The target was a bacterial protein containing an NTF2 fold immunity protein domain. Its binding site spanned helices, strands and loops, and combined an exposed strand edge with hydrophobic and charged side chains. None of the binders described here was made or assayed; all structures and binding effects were computed.

Target sequence: MEAKEVLEKFITEMKNFEEFWGAKIQHLLNDRSEEALSQLQKCNLTEEREKRRSEIIAIQDRFLSKKALSLKQDRRTTLTYQIPPEYNQVITSERKINDKKYEIDVALEDGEKKTYTLVLEEGAWKIDQMAFMYYDKWKKSRQLF

Starting design, a 79-residue minibinder: GSVTPHPFVLSRRRRIGGRRVRQRNHVVAFVIDGDIVWVPITVIVPDDFDSEEAIEAQTRRVVAAALPIARAKLARRRQ

Structure prediction before any mutation:
């Protein structure tokens, strides 16, 4: 599987994760009535929280490089649903740096820009780094999620 | 690991005063004299915050400031 295809699968899986979990609670967080707050707590029970964590960890283990996994990846007990969705990302260009390294640019729905670095590890392309555009400067992310 | 009692977070990218921020809507549980009081809060975070520690620190400040709201809700419940 080529580097671009690996990144496309990652973006899709992260988008599905974000949309599924965000859809369960978005209207409650906007409502903020006492009834909605009670429902939010029911959605944050230990079993649901652990399910969310195991899903995001499984995605990370499948797609991230050893270096990226060694960073403090958030083992989330908190679900963040971004508006517009963070993983509504479109690949805009790619660059082969060498036989073991690609850089792939994406644009987000709100005009934000990111560049993913992918590396070849043990015959598979892995996501090694993400940088995002902050004002006119590229800033390397300490966490991919 | 330590788990915050914060439930889910709804985040929206915004510009406030020309600064790029994320507006994060939370719900927080306060335990006051054995009672649990839920308070909705909103946390404004610079968009370049990309560490959980920085976001948690900002969130803690907002949570501390929300304590009077929690006490007022509890007082009203006791009526």
């Amino acid at each position: 599987m080529e580097a671009k295809e690996v990144l496309e699968k990652f973006i899709t899986e992260m988008k599905n994760f974000e949309e599924f979990w965000g859809a369960k609670i978005q209207h409650l967080l906007n409502d903020r009535s006492e009834e909605a707050l009670s429902q939010l707590q029911k959605c944050n029970l230990t079993e649901e929280r652990e399910k969310r964590r195991s899903e995001i960890i499984a995605i990370q283990d499948r797609f991230l490089s050893k270096k990226a996994l060694s960073l403090k990846q958030d083992r989330r007990t908190t679900l963040t649903y971004q508006i517009p969705p963070e993983y509504n990302q479109v690949i805009t260009s790619e660059r082969k740096i060498n036989d073991k390294k690609y850089e792939i640019d994406v644009a987000l729905e709100d005009g934000e820009k990111k560049t993913y670095t992918l590396v070849l590890e043990e015959g598979a392309w892995k996501i090694d780094q993400m940088a995002f555009m902050y004002y006119d400067k590229w800033k390397k992310s300490r966490q991919l999620f | 690991g330590s788990v915050t009692p914060h439930p889910f977070v709804l985040s929206r990218r915004r510009r406030i005063g020309g600064r790029r921020v994320r507006q994060r809507n939370h719900v927080v549980a306060f335990v006051i004299d054995g009672d649990i009081v839920w308070v909705p809060i909103t946390v404004i975070v610079p968009d370049d915050f990309d560490s959980e520690e920085a976001i948690e620190a900002q969130t803690r400040r907002v949570v501390a400031a929300a304590l009077p709201i929690a006490r007022a809700k509890l007082a009203r419940r006791r009526q």

In the starting model, the binder's first strand paired with the target's backbone at Leu79, Tyr81 and Ile83. Each step was made on the best design so far, called the current lead, and compared with it.

## Step 1: F8I/R12A

F8I/R12A, placed in the starting design, was predicted to be unfavorable to binding. On the binder's first strand, Phe8 had rested against the target's Ile25, Cys43, Arg52 and Leu79, and Arg12 against its Ile83. Both replacements were smaller and may have left gaps, but the variant could not be placed reliably on the target.

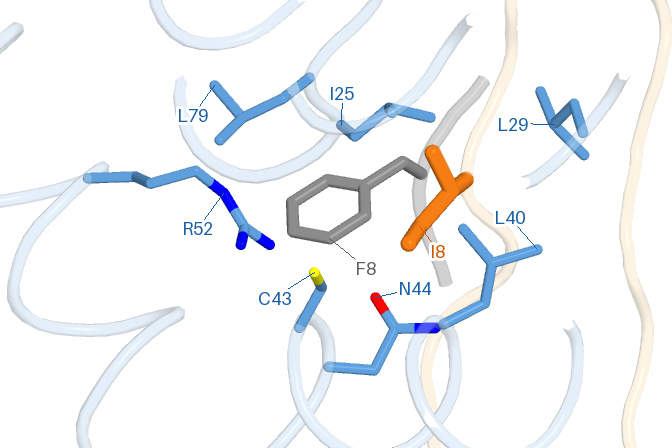
F8I is shown near target Ile25, Cys43, Arg52 and Leu79, with the old side chain gray, the new one orange and target residues blue. Here and below, any dashes link polar atoms that lie close in one sampled model; a bond that most other predictions lack is treated as absent in the text.

## Step 2: V9T/P40A

The V9T/P40A form was predicted to grip the target less tightly. Binder Val9 had touched target Thr78 and Thr80 while its backbone bonded to Leu79 and Tyr81; Pro40, on the binder's third strand, had leaned on target Arg32. Threonine added polarity and alanine removed rigidity, but no dependable complex emerged to show which mattered.

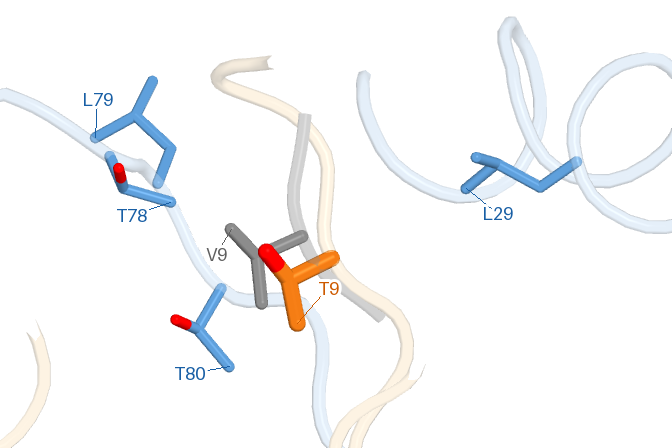
V9T is shown beside target Leu29, Thr78, Leu79 and Thr80.

## Step 3: D50P

The D50P variant's predicted engagement with the target faded. Asp50, in a binder loop, had hydrogen-bonded to the backbone of target Arg142. Proline lacks a polar side chain and restricts loop shape, either of which might explain why the binding arrangement became uncertain.

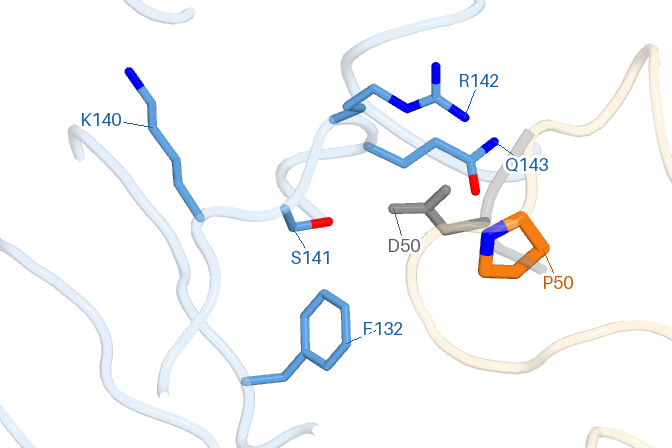
D50P is shown near target Ser141, Arg142 and Gln143.

## Step 4: R13Y/K73R

Following R13Y/K73R, computed binding was reduced. Arg13, on the binder's first strand, had formed salt bridges with target Glu86 and Asp110, and Lys73, on its helix, with target Glu34. The variant had no trustworthy placement. Since K73R preserved charge, removing the positive charge at position 13 was the likelier cause, though it was not tested alone.

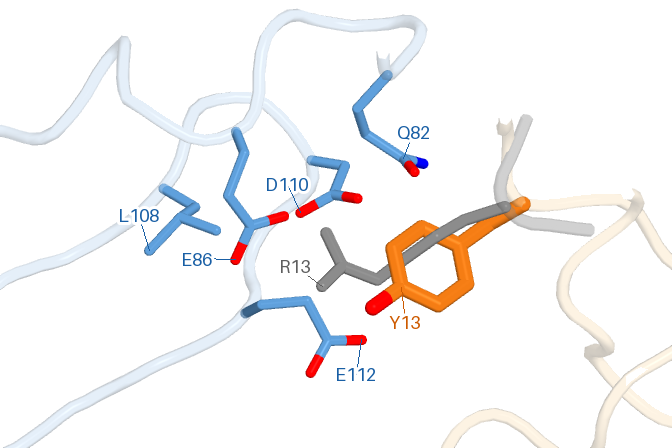
R13Y, with the variant laid onto the earlier design's pose, is shown near target Glu86, Asp110 and Glu112.

## Step 5: V9I

The modeling suggested that V9I loosened binding relative to the current lead. Isoleucine kept the branched, strand-favoring character of binder Val9 and added only one carbon beside target Thr78 and Thr80. Even so, the complex could no longer be modeled with confidence, and the contacts offered no clear reason.

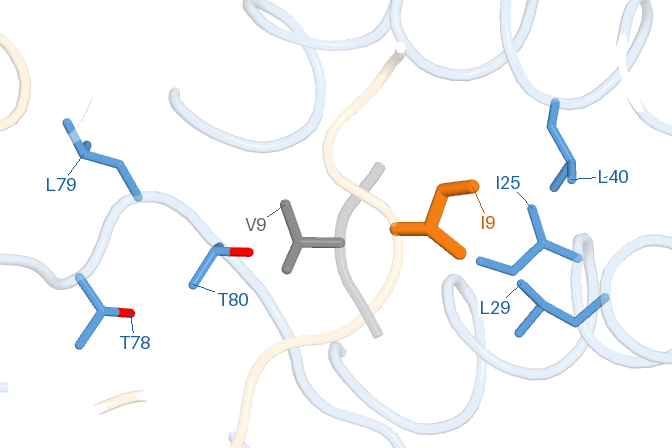
V9I is shown beside target Thr78, Leu79 and Thr80.

## Step 6: V9I/L10Q

V9I/L10Q appeared unfavorable to predicted binding. Binder Leu10 had nestled among target Gln26, Leu29, Tyr81 and Ile83, a largely hydrophobic setting that would be expected to suit polar glutamine poorly. However, V9I alone had already left the placement uncertain, as it was here, so the cost of L10Q could not be separated.

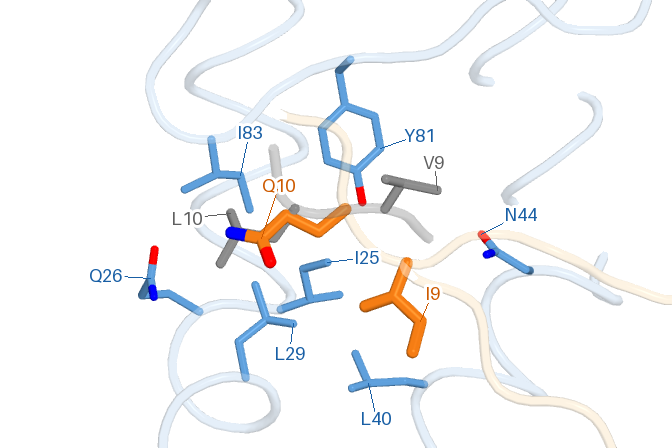
V9I/L10Q is shown near target Gln26, Leu29, Tyr81 and Ile83.

## Step 7: P7V/P40D

The P7V/P40D form was predicted to grip the target far more tightly, and became the current lead. Where binder Pro40 had merely rested against target Arg32, Asp40 formed a salt bridge with it. Val7 only grazed target Asn44, which Pro7 had pressed against, but valine restored a backbone NH and generally suits a strand better.

The binder also shifted. Its His6 gained a hydrogen bond and packing with target Gln41, its Phe8 left target Cys43 and Arg52 and reached Leu29, and its Leu10 left target Tyr81. Charge pairing and a more regular strand were both plausible causes, but neither edit was isolated.

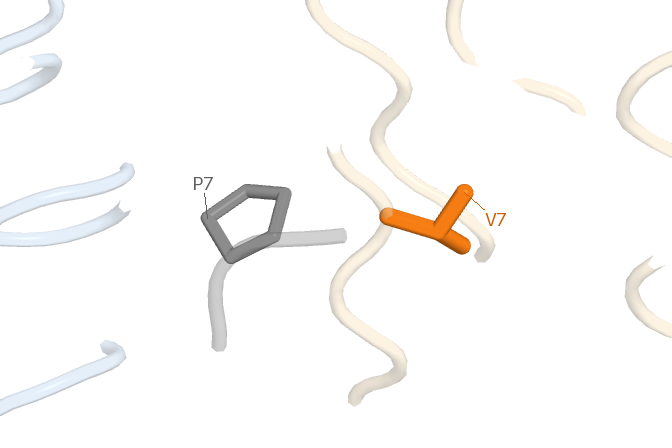
P7V is shown with the old binder laid onto the new pose and no target residue close enough to be drawn.

## Step 8: G17D/S51D

The G17D/S51D variant's predicted engagement intensified, and both loop edits were carried forward. Binder Gly17 had brushed target Tyr135, whereas Asp17 made no lasting contact. Binder Ser51 had lacked a steady partner, and Asp51 only skimmed target Gln143. These contacts did not explain the gain; the aspartates may have steadied the loops or tempered the arginine-rich binder's charge.

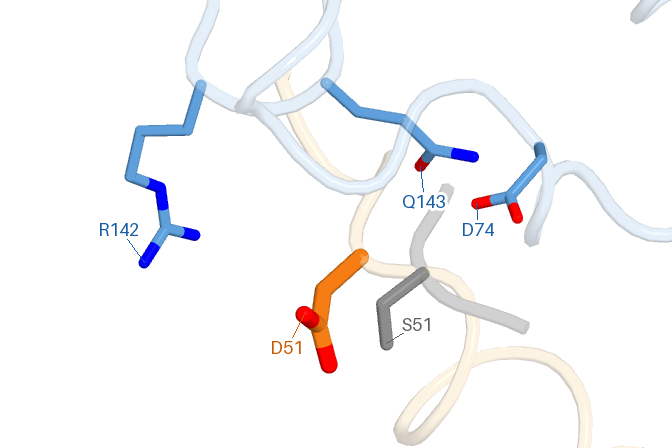
S51D is shown near target Asp74, Arg142 and Gln143.

## Step 9: R19P

Following R19P, modeled binding was reduced. Arg19, on the binder's second strand, had lain against target Tyr135; proline kept that contact and added Tyr134. Despite further gains elsewhere, binder Val9 lost its backbone bond to target Tyr81 and its contact with Thr80, and binder Arg20 lost its bond to the backbone of target Met133. Proline probably distorted the strand, trading hydrogen bonds for less useful packing.

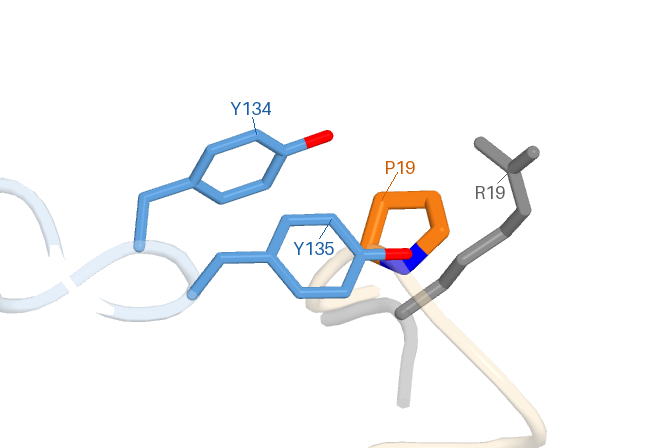
R19P, with the old binder laid onto the new pose, is shown beside target Tyr134 and Tyr135.

## Step 10: E56D

The modeled complex suggested that E56D loosened binding. Glu56, on the binder's helix, had only grazed target Thr77, and Asp56 just as lightly grazed Thr78. So marginal a change in contact explained little. Aspartate is less favorable in helices than glutamate, so the cost may have arisen within the binder.

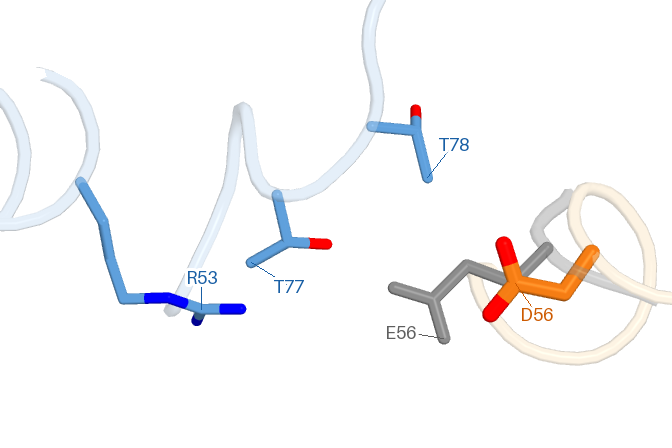
E56D is shown near target Arg53, Thr77 and Thr78.

## Step 11: V9I/L10P

V9I/L10P was predicted to be highly unfavorable to binding. Binder Pro10 still touched target Leu29 and also reached Ile83, but the binder shifted, and its Ile9 kept none of valine's contacts, including the backbone bonds to target Leu79 and Tyr81. Binder Ser11 lost its bonds to target Tyr81 and Gln82, and binder Arg13 its salt bridge to target Glu112. Proline fits poorly within a paired strand and was the likelier source of disruption.

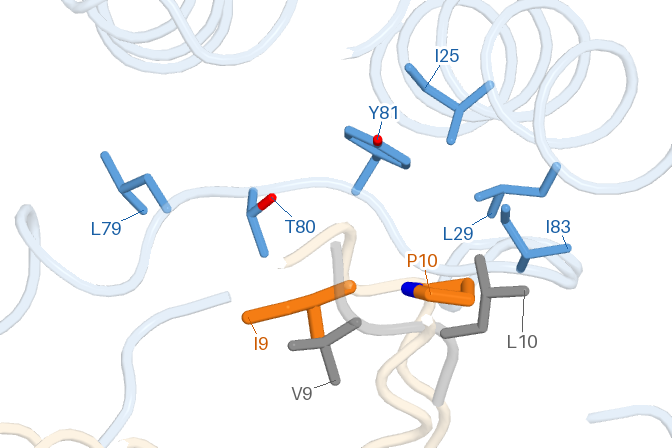
V9I/L10P is shown near target Leu29, Leu79, Tyr81 and Ile83.

## Step 12: E52D

The E52D form was expected to grip the target less tightly. Glu52, on the binder's helix, had lain against target Arg75 and hydrogen-bonded to the backbone of Arg76. The shorter aspartate touched and bonded to target Thr77 instead. With charge unchanged, the loss suggested that glutamate's reach, or its better fit in a helix, mattered.

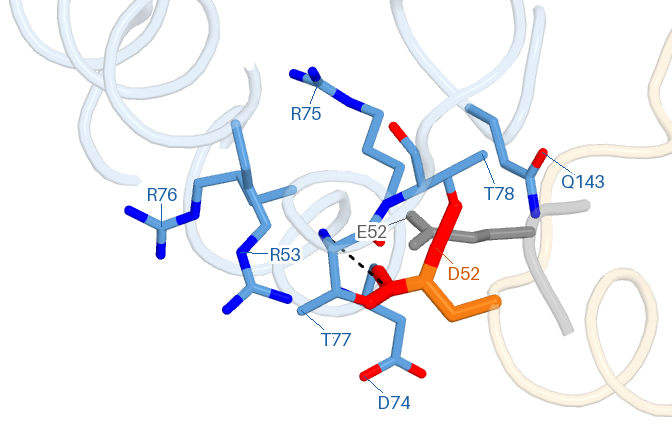
E52D is shown near target Arg75, Arg76 and Thr77.

## Step 13: V7G/D50S

The V7G/D50S variant's computed engagement faded. Binder Gly7, like valine, scarcely reached target Asn44. Binder Asp50 had rested on target Gln143, whereas serine only brushed it and Asp74. Binder Leu10 gained contact with target Gln26, but a more flexible strand, a looser loop contact or both may have outweighed that.

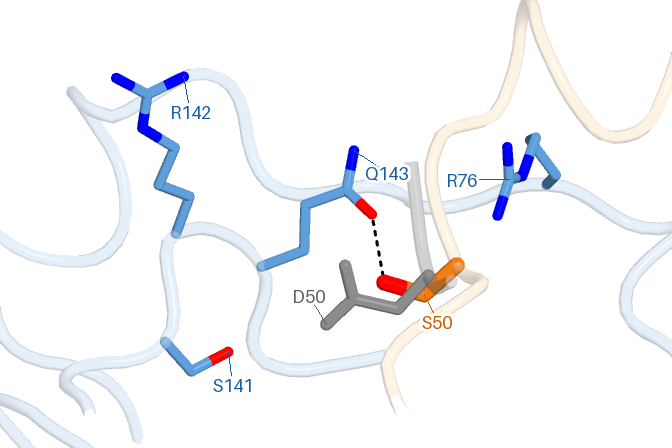
D50S is shown near target Arg76, Arg142 and Gln143.

## Step 14: H6S

Following H6S, predicted binding was enhanced, and the variant became the current lead. On the binder's first strand, serine kept the hydrogen bond that histidine had made to target Gln41 but gave up the packing against it. Binder Arg13 also lost its salt bridge with target Glu112. These losses did not explain the gain, although a small polar side chain may have bonded with less crowding.

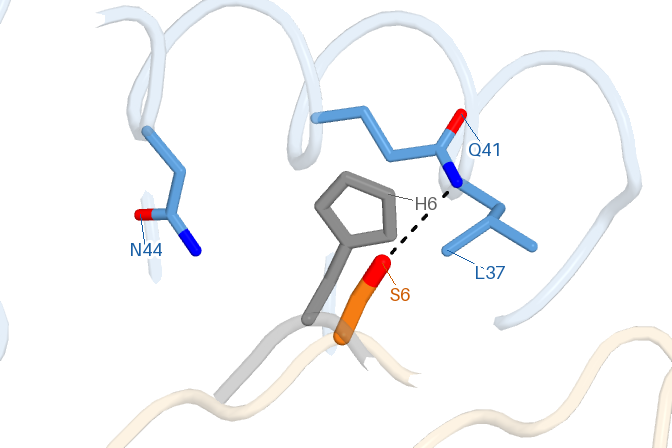
H6S is shown beside target Leu37, Gln41 and Asn44.

## Step 15: L10M/I36E

The modeling suggested that L10M/I36E greatly loosened binding, and it yielded no reliable complex. Binder Leu10 had fitted against target Leu29 and Ile83, and Ile36, on the binder's third strand, against target Glu34 and Leu37. Methionine remained hydrophobic, whereas glutamate would bring negative charge beside both an acid and a leucine. I36E was thus the stronger suspect, though it was not isolated.

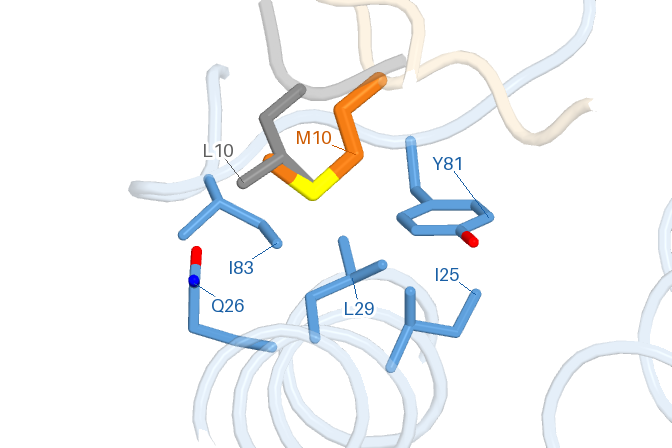
L10M is shown near target Gln26, Leu29, Tyr81 and Ile83.

## Step 16: V3I/V9I

V3I/V9I seemed inconsequential for predicted binding and was not kept. Binder position 3 had no steady contact with either side chain. Binder Ile9 retained the backbone bond to target Tyr81 and contact with Thr80, but touched Leu79 instead of bonding to it. The contrast with step 5 suggested that isoleucine's effect depended on the surrounding design.

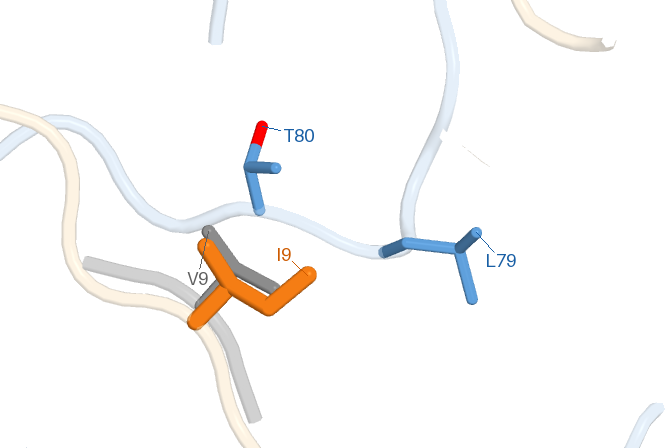
V9I is shown beside target Leu79 and Thr80.

## Step 17: R22A/I36L

The R22A/I36L form was predicted to grip the target less tightly. Arg22, on the binder's second strand, had hydrogen-bonded to target Gln82 and formed a salt bridge with Glu86; alanine did neither. Binder Leu36 preserved the contacts with target Glu34 and Leu37. Despite some new packing elsewhere, binder Val9 lost its backbone pairing and binder Asp48 its salt bridge to target Lys139. The contacts pointed to R22A as the more probable cause.

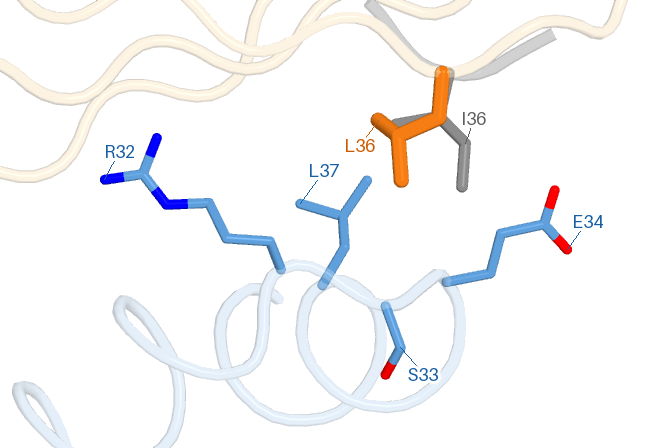
I36L is shown near target Arg32, Glu34 and Leu37.

## The final design and the target's preferences

The best design overall came from step 14 and carried H6S/P7V/G17D/P40D/S51D. It was predicted to bind far better than the start, with a confidently modeled interface.

Final design: GSVTPSVFVLSRRRRIDGRRVRQRNHVVAFVIDGDIVWVDITVIVPDDFDDEEAIEAQTRRVVAAALPIARAKLARRRQ

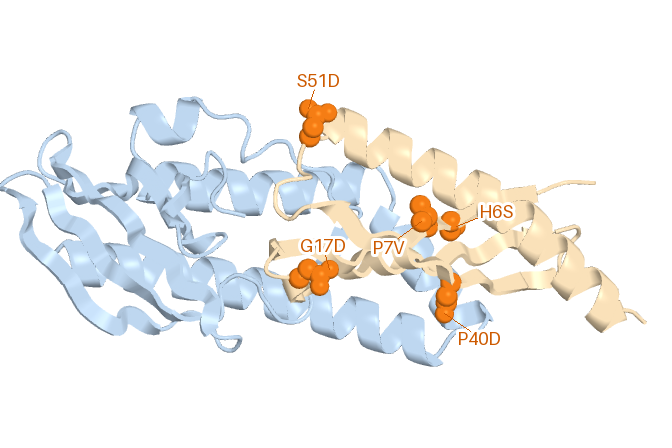
The whole final complex is shown with the target pale blue, the binder pale orange and side chains that differ from the start as orange spheres.

The predictions favored an intact strand in which binder Val9 and Ser11 paired with the target's backbone at Leu79, Tyr81 and Ile83. Alongside it, they favored hydrophobic side chains at binder positions 8, 10, 36 and 38, covering the target surface formed by Leu29, Leu37, Leu40 and Ile83. Small, polar Ser6 suited target Gln41, and binder Val7 bonded through its backbone to target Asn44.

Complementary charges completed the favored interface. Binder arginines 13, 15, 20 and 22 faced the target's acidic Glu86, Asp110 and Glu112, while binder Asp40 and Asp48 met target Arg32 and Lys139. Several of these preferences rested on combined edits or modeled contacts alone.

The predictions argued against proline at binder positions 19 and 50 and against shortening its helical Glu52 or Glu56. More tentatively, because other edits accompanied them, they discouraged glycine at binder position 7, proline at 10, an acid at 36 and removal of Arg13 or Arg22.